The starting design is a 69-residue helical minibinder directed at a peptidase protein.

Target sequence: MKKKPLTEEQRRECLALKNIYLAKKKDLRLSQEKAGALMGGMSGAGVNHYLNGVNALNVQVASRFAKLLQVSVLDFSPRLAKEIDAMASRSTPPGDHPDQSINHAFDNDFLTNQPLELTSCEGEKAQNRIRPPSERDFVLIPVISIEPGDSGSLNDHMRIEGGQALPRKLIENLGVRPSHCVFIQSTNASMEPYIFEGDLVLIDQSERTIMDRMVYAFVGADSKVSLRRVSVQLSGQVVLRSDSQDKVRFPDENVSHADLGTLPVFGRVRWRMGGGGL

Starting design: SEEEALRRMEEVVEELERGDEEAVQEMFEVYLELMSTGVDDYRRFMRLYRRFQEVMDKFYEEEQRRRRR

The binder rests its second and third helices against the target. Binder Tyr31, Met35, Tyr42, Phe45, Met46 and Tyr49 cover a largely nonpolar patch around target Leu140, Pro142 and Ile160, while acidic binder residues pair with surrounding lysine and arginines. All structures here are models, and every effect on binding is a prediction drawn from them. Each mutant is built on and compared with the reference, the best design up to that point.

## Asp20→Met, Arg43→Tyr, Tyr49→Trp

Asp20 forms a salt bridge with target Lys25, Arg43 hydrogen-bonds to target Ser153, and Tyr49 lies against target Pro142, Pro178 and Ser179. The mutant is far less likely to bind, by the model. It has no reliable placement, so the cause cannot be traced.

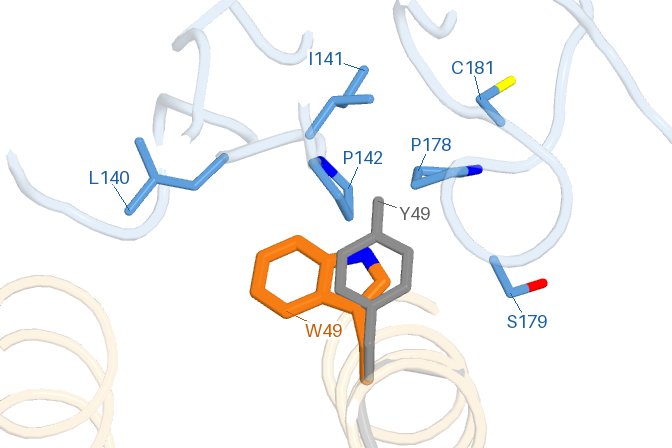
Tyr49→Trp, overlaid on the earlier pose near target Pro142 and Pro178, with the old side chain gray, the new one orange and target residues blue. Each close-up shows one of several predicted models, with close polar atoms joined by dashes; a bond that most other predictions lack is treated as absent in the text.

## Glu15→Thr, Glu63→Lys

Glu15 has no stable target contact, while Glu63 pairs with target Arg131. Predicted affinity is much lower. No dependable pose emerges, though lysine could plausibly repel the nearby arginines.

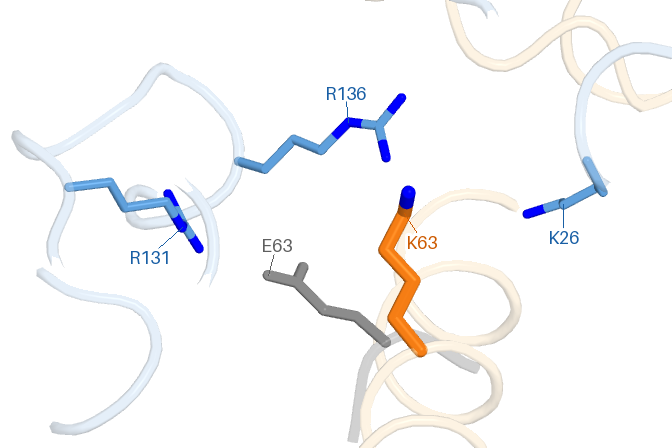
Glu63→Lys, overlaid on the earlier pose near target Arg131 and Arg136.

## Glu15→Ala, Asp20→Asn, Gln53→His

Glu15 lacks a partner, Asp20 pairs with target Lys25, and Gln53 rests on target Pro178 and Ser179. Predicted affinity is essentially unchanged, and the reference stays. The pose shifts, with His53 keeping the packing and Asn20 losing the salt bridge, which therefore seems dispensable.

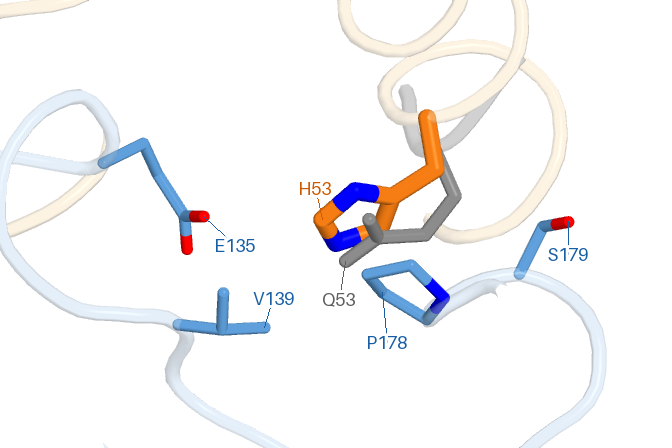
Gln53→His near target Pro178 and Ser179, with the old binder overlaid on the new pose.

## Tyr42→Ile, Met56→Asp

Tyr42 spans target Ile144, Asn155, Met158 and Ile160, and Met56 leans on target Arg136. The mutant is a poorer predicted binder. Ile42 reaches only target Met158 and Ile160, and Asp56 trades its packing for a salt bridge with target Arg168. The new ion pair may not repay the lost nonpolar coverage.

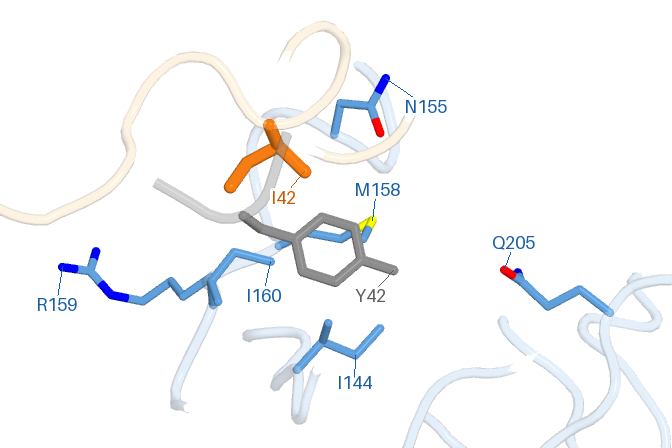
Tyr42→Ile beside target Ile144, Asn155, Met158 and Ile160.

## Tyr31→Trp

Tyr31 touches target Leu140 and hydrogen-bonds to its backbone. The mutant is superior by the score and becomes the reference. Trp31 gives up that bond but covers target Leu140, Ile141, Pro142 and Gly163, while binder Tyr49 and Gln53 now bond to the Leu140 backbone. The larger ring probably buries more of the patch without leaving that backbone unpaired.

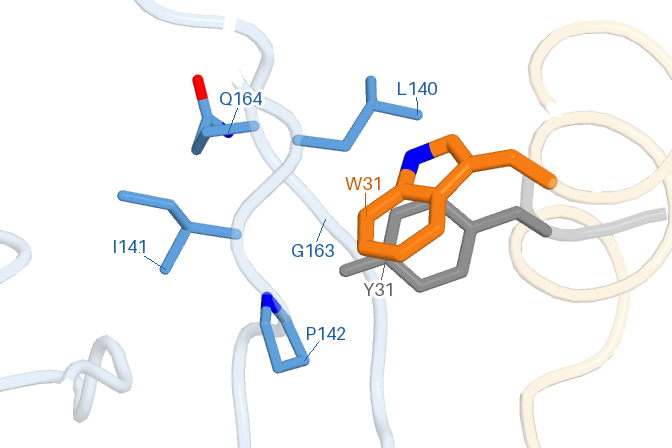
Tyr31→Trp beside target Leu140, Ile141, Pro142 and Gly163.

## Glu15→Asn, Phe45→Trp, Glu63→Leu

Phe45 sits on target Pro142 and Ile160, and neither glutamate has a stable partner in this reference. The model rates the mutant far less likely to bind. Trp45 keeps the same partners, but the pose moves, separating binder Trp31 from target Pro142 and binder Met35 from target Ile160. Crowding by the bigger ring is a possible cause, untested alone.

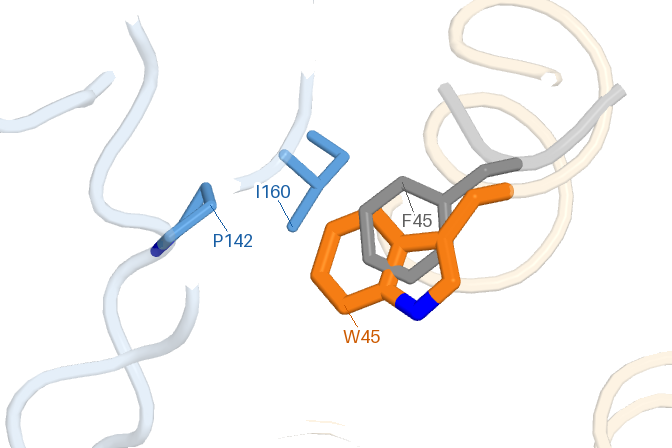
Phe45→Trp beside target Pro142 and Ile160.

## Met46→Arg

Met46 packs against target Pro142 and Ile160. Predicted affinity is sharply lower with this single mutation. Arg46 only grazes target Ser179, Val182 and Gln205, and the binder shifts, losing neighboring packing on target Ile144 and Ile160. This nonpolar site probably cannot accommodate a charge.

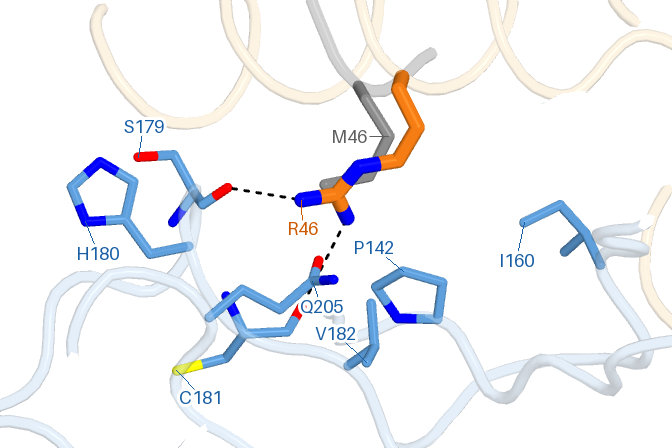
Met46→Arg among target Pro142, Ile160, Ser179, Val182 and Gln205.

## Glu15→Asp, Tyr49→Phe

Glu15 remains unpartnered, while Tyr49 covers target Leu140, Ile141 and Pro142 and bonds to the Leu140 backbone. The result is a much poorer predicted binder. Asp15 gains a salt bridge with target Lys18, and Phe49 keeps the packing but cannot make the hydrogen bond. Binder Thr37 and Val39 also lose backbone bonds to target Arg159 and Ile160. The missing hydroxyl is the likelier cause, although it is not isolated.

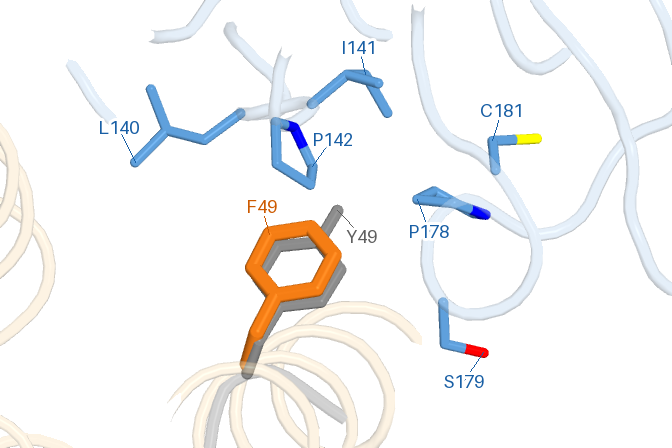
Tyr49→Phe near target Leu140, Ile141 and Pro142, with the old binder overlaid on the new pose.

## Glu22→Asp, Gln25→Pro

In this reference Glu22 has no persistent contact, and Gln25 touches target Glu135. Predicted affinity is higher, and both mutations are carried forward. Asp22 pairs with target Lys25 and hydrogen-bonds to target Tyr21 and the Gln32 backbone, while Pro25 meets target Gln32 and Gly44. The shorter acid and rigid proline may together settle the start of the second helix against the target.

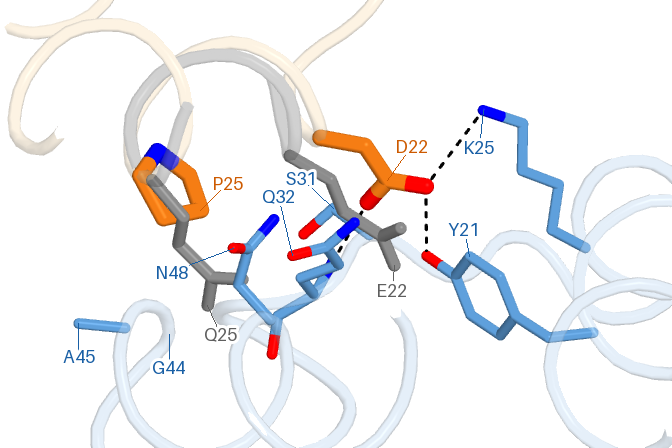
Glu22→Asp and Gln25→Pro near target Tyr21, Lys25, Gln32 and Gly44, with the old binder overlaid on the new pose.

## Glu21→Arg, Arg50→Leu

Glu21 forms a salt bridge with target Arg136, and Arg50 rests on target Ser179. By the score, the mutant is greatly inferior. Leu50 keeps its contact, but Arg21 merely brushes target Glu33 and Arg136. The pose shifts and binder Asp22 loses its links to target Tyr21 and Lys25, probably because of the neighboring charge reversal.

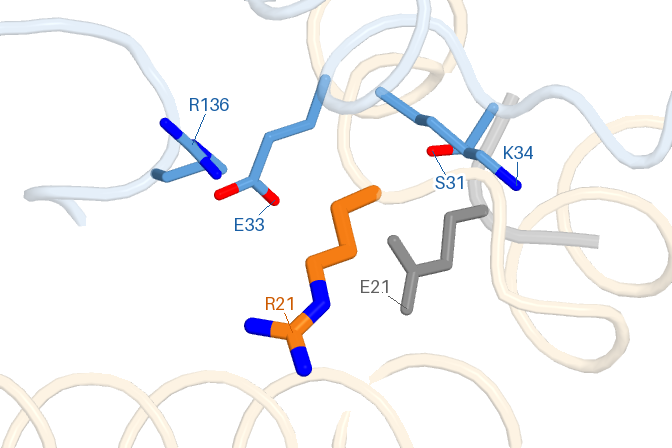
Glu21→Arg near target Glu33 and Arg136.

## Asp40→Phe, Glu63→Lys

Asp40, in a loop, pairs with target Arg159, while Glu63 has no stable partner. Binding is far less likely, by the model. Phe40 finds no lasting contact, Lys63 approaches the like charge of target Arg136, and binder Asp22 loses its polar links. Both mutations remove an acid near a target arginine, so either could be responsible.

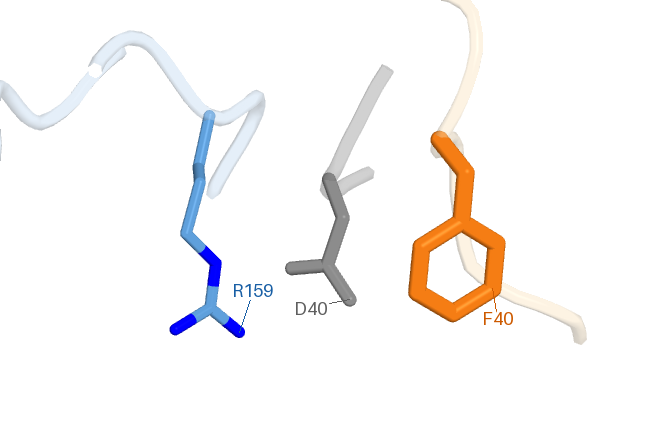
Asp40→Phe near target Arg159.

## Glu54→Asp

Glu54 pairs with target Arg177 and hydrogen-bonds to target Ser179. The mutant is a comparable predicted binder, and the reference stays. Asp54 keeps only the hydrogen bond, suggesting that this salt bridge adds little.

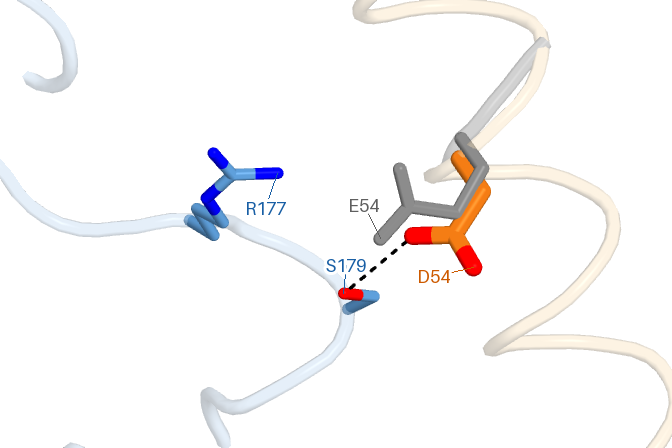
Glu54→Asp beside target Arg177 and Ser179.

## Glu21→Phe, Phe28→Trp

Glu21 pairs with target Arg136, and Phe28 lies on target Glu135 and Leu140. Predicted affinity is lower. Phe21 holds only a backbone hydrogen bond to target Arg136, while Trp28 extends to target Phe138 and Ala165. The pose shifts and binder Thr37 and Val39 lose their backbone bonds. Those losses and the missing salt bridge may outweigh the added packing.

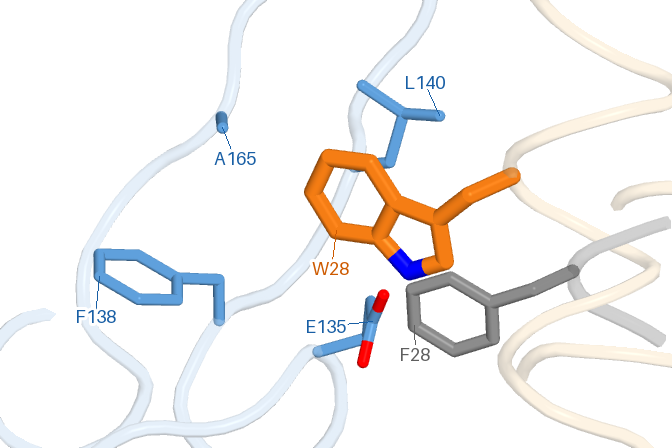
Phe28→Trp among target Glu135, Phe138, Leu140 and Ala165.

## Asp22→Glu, Gln53→Asn

Asp22 engages target Tyr21, Lys25 and Gln32, while Gln53 bonds to the target Leu140 backbone and touches target Pro178 and Ser179. The mutant is inferior by the score. Glu22 makes only glancing contact with target Glu33, and Asn53 retains the packing without the bond. Side-chain length appears to matter at binder position 22, though the two effects are not separated.

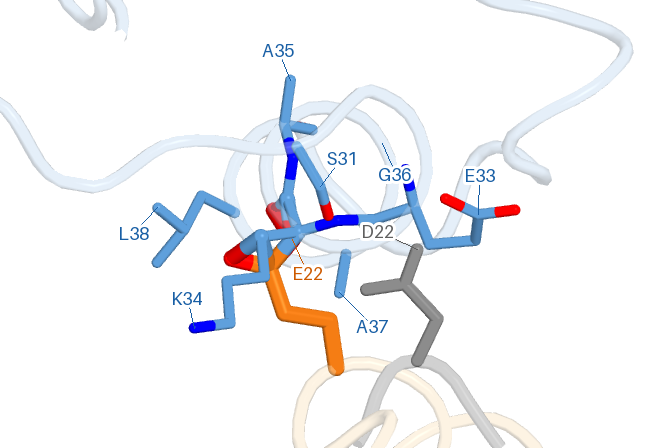
Asp22→Glu near target Ser31 and Glu33.

## Met35→Thr, Gln53→Ala, Glu63→Asp

Met35 covers target Ile160, Gly162 and Gly163, Gln53 bonds to the target Leu140 backbone, and Glu63 is unpaired. This mutant is more likely to bind, by the model, and becomes the reference. Thr35 stays on the glycines, Ala53 packs on target Pro178 and Ser179 without the bond, and Asp63 pairs with target Arg136. Binder Tyr49 and Asp57 now touch target Pro178. Smaller side chains may allow a closer fit, but no single mutation can be credited.

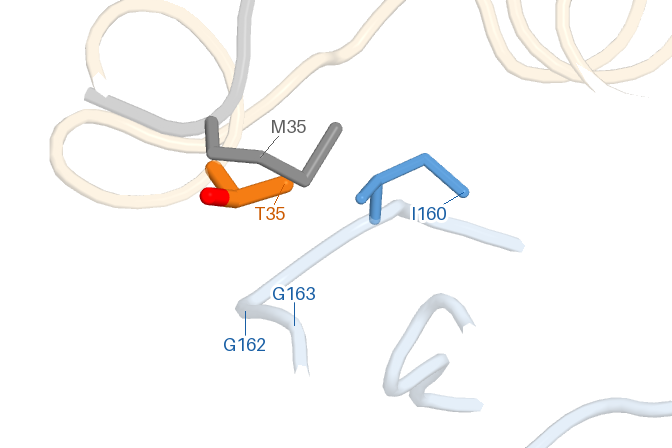
Met35→Thr beside target Ile160, Gly162 and Gly163.

## Pro25→Ser, Tyr42→Phe, Phe52→Leu

Pro25 touches target Asn48 and Glu135, Tyr42 covers target Ile144 and Met158 through Ile160, and Phe52 meets target Leu140. The combination gives a poorer predicted binder. Ser25 hydrogen-bonds to target Glu135 and Phe42 keeps the tyrosine's packing, but Leu52 no longer reaches the target. That gap, or the loss of proline's rigidity, may explain the decline.

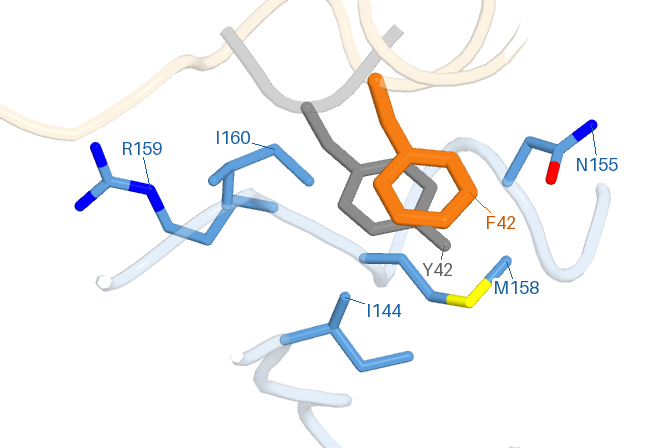
Tyr42→Phe beside target Ile144, Met158, Arg159 and Ile160.

## Glu54→Asp in the updated reference

Glu54 again engages target Arg177 and Ser179. Predicted affinity is about the same, so the mutation is not adopted. Here Asp54 keeps both the salt bridge and the hydrogen bond, and either acid seems adequate.

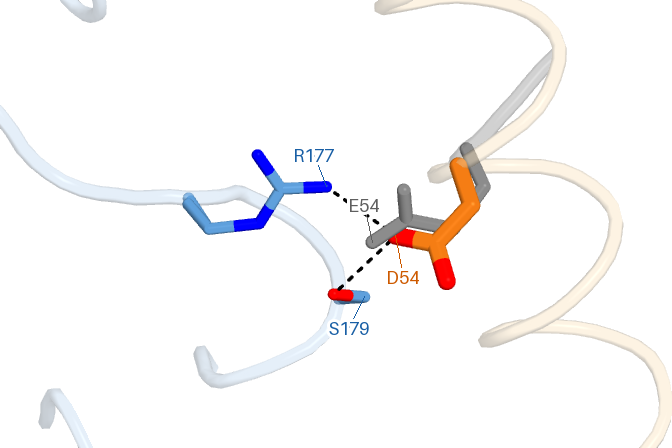
Glu54→Asp near target Arg177 and Ser179.

## The resulting design and the target's preferences

The best design carries Glu22→Asp, Gln25→Pro, Tyr31→Trp, Met35→Thr, Gln53→Ala and Glu63→Asp. Its interface is confidently modeled, and its predicted affinity is far higher than that of the starting design.

Final design: SEEEALRRMEEVVEELERGDEDAVPEMFEVWLELTSTGVDDYRRFMRLYRRFAEVMDKFYEEDQRRRRR

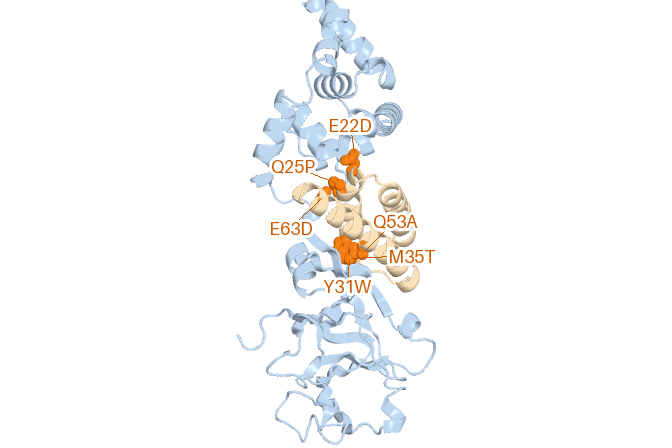
The whole final complex, with the target pale blue, the binder pale orange and side chains that differ from the start as orange spheres.

The predictions favor a nonpolar, largely aromatic binder face over target Leu140, Pro142 and Ile160. Single mutations support tryptophan at binder position 31 and methionine over arginine at 46. Combined mutations suggest, less firmly, keeping Tyr49 with its hydroxyl, Tyr42, and phenylalanine at 28, 45 and 52, with compact residues at 35 and 53 and proline at 25.

Around this core, the predictions favor binder acids facing the target's positive charges: Asp22 at Lys25, Glu21 and Asp63 at Arg136, and Asp40 at Arg159. Binder position 54 accepts either acid. The changes to avoid are a charge in the nonpolar core, positive residues at binder positions 21 and 63, and added bulk that displaces the binder or breaks the backbone pairing of binder Val39 with target Ile160.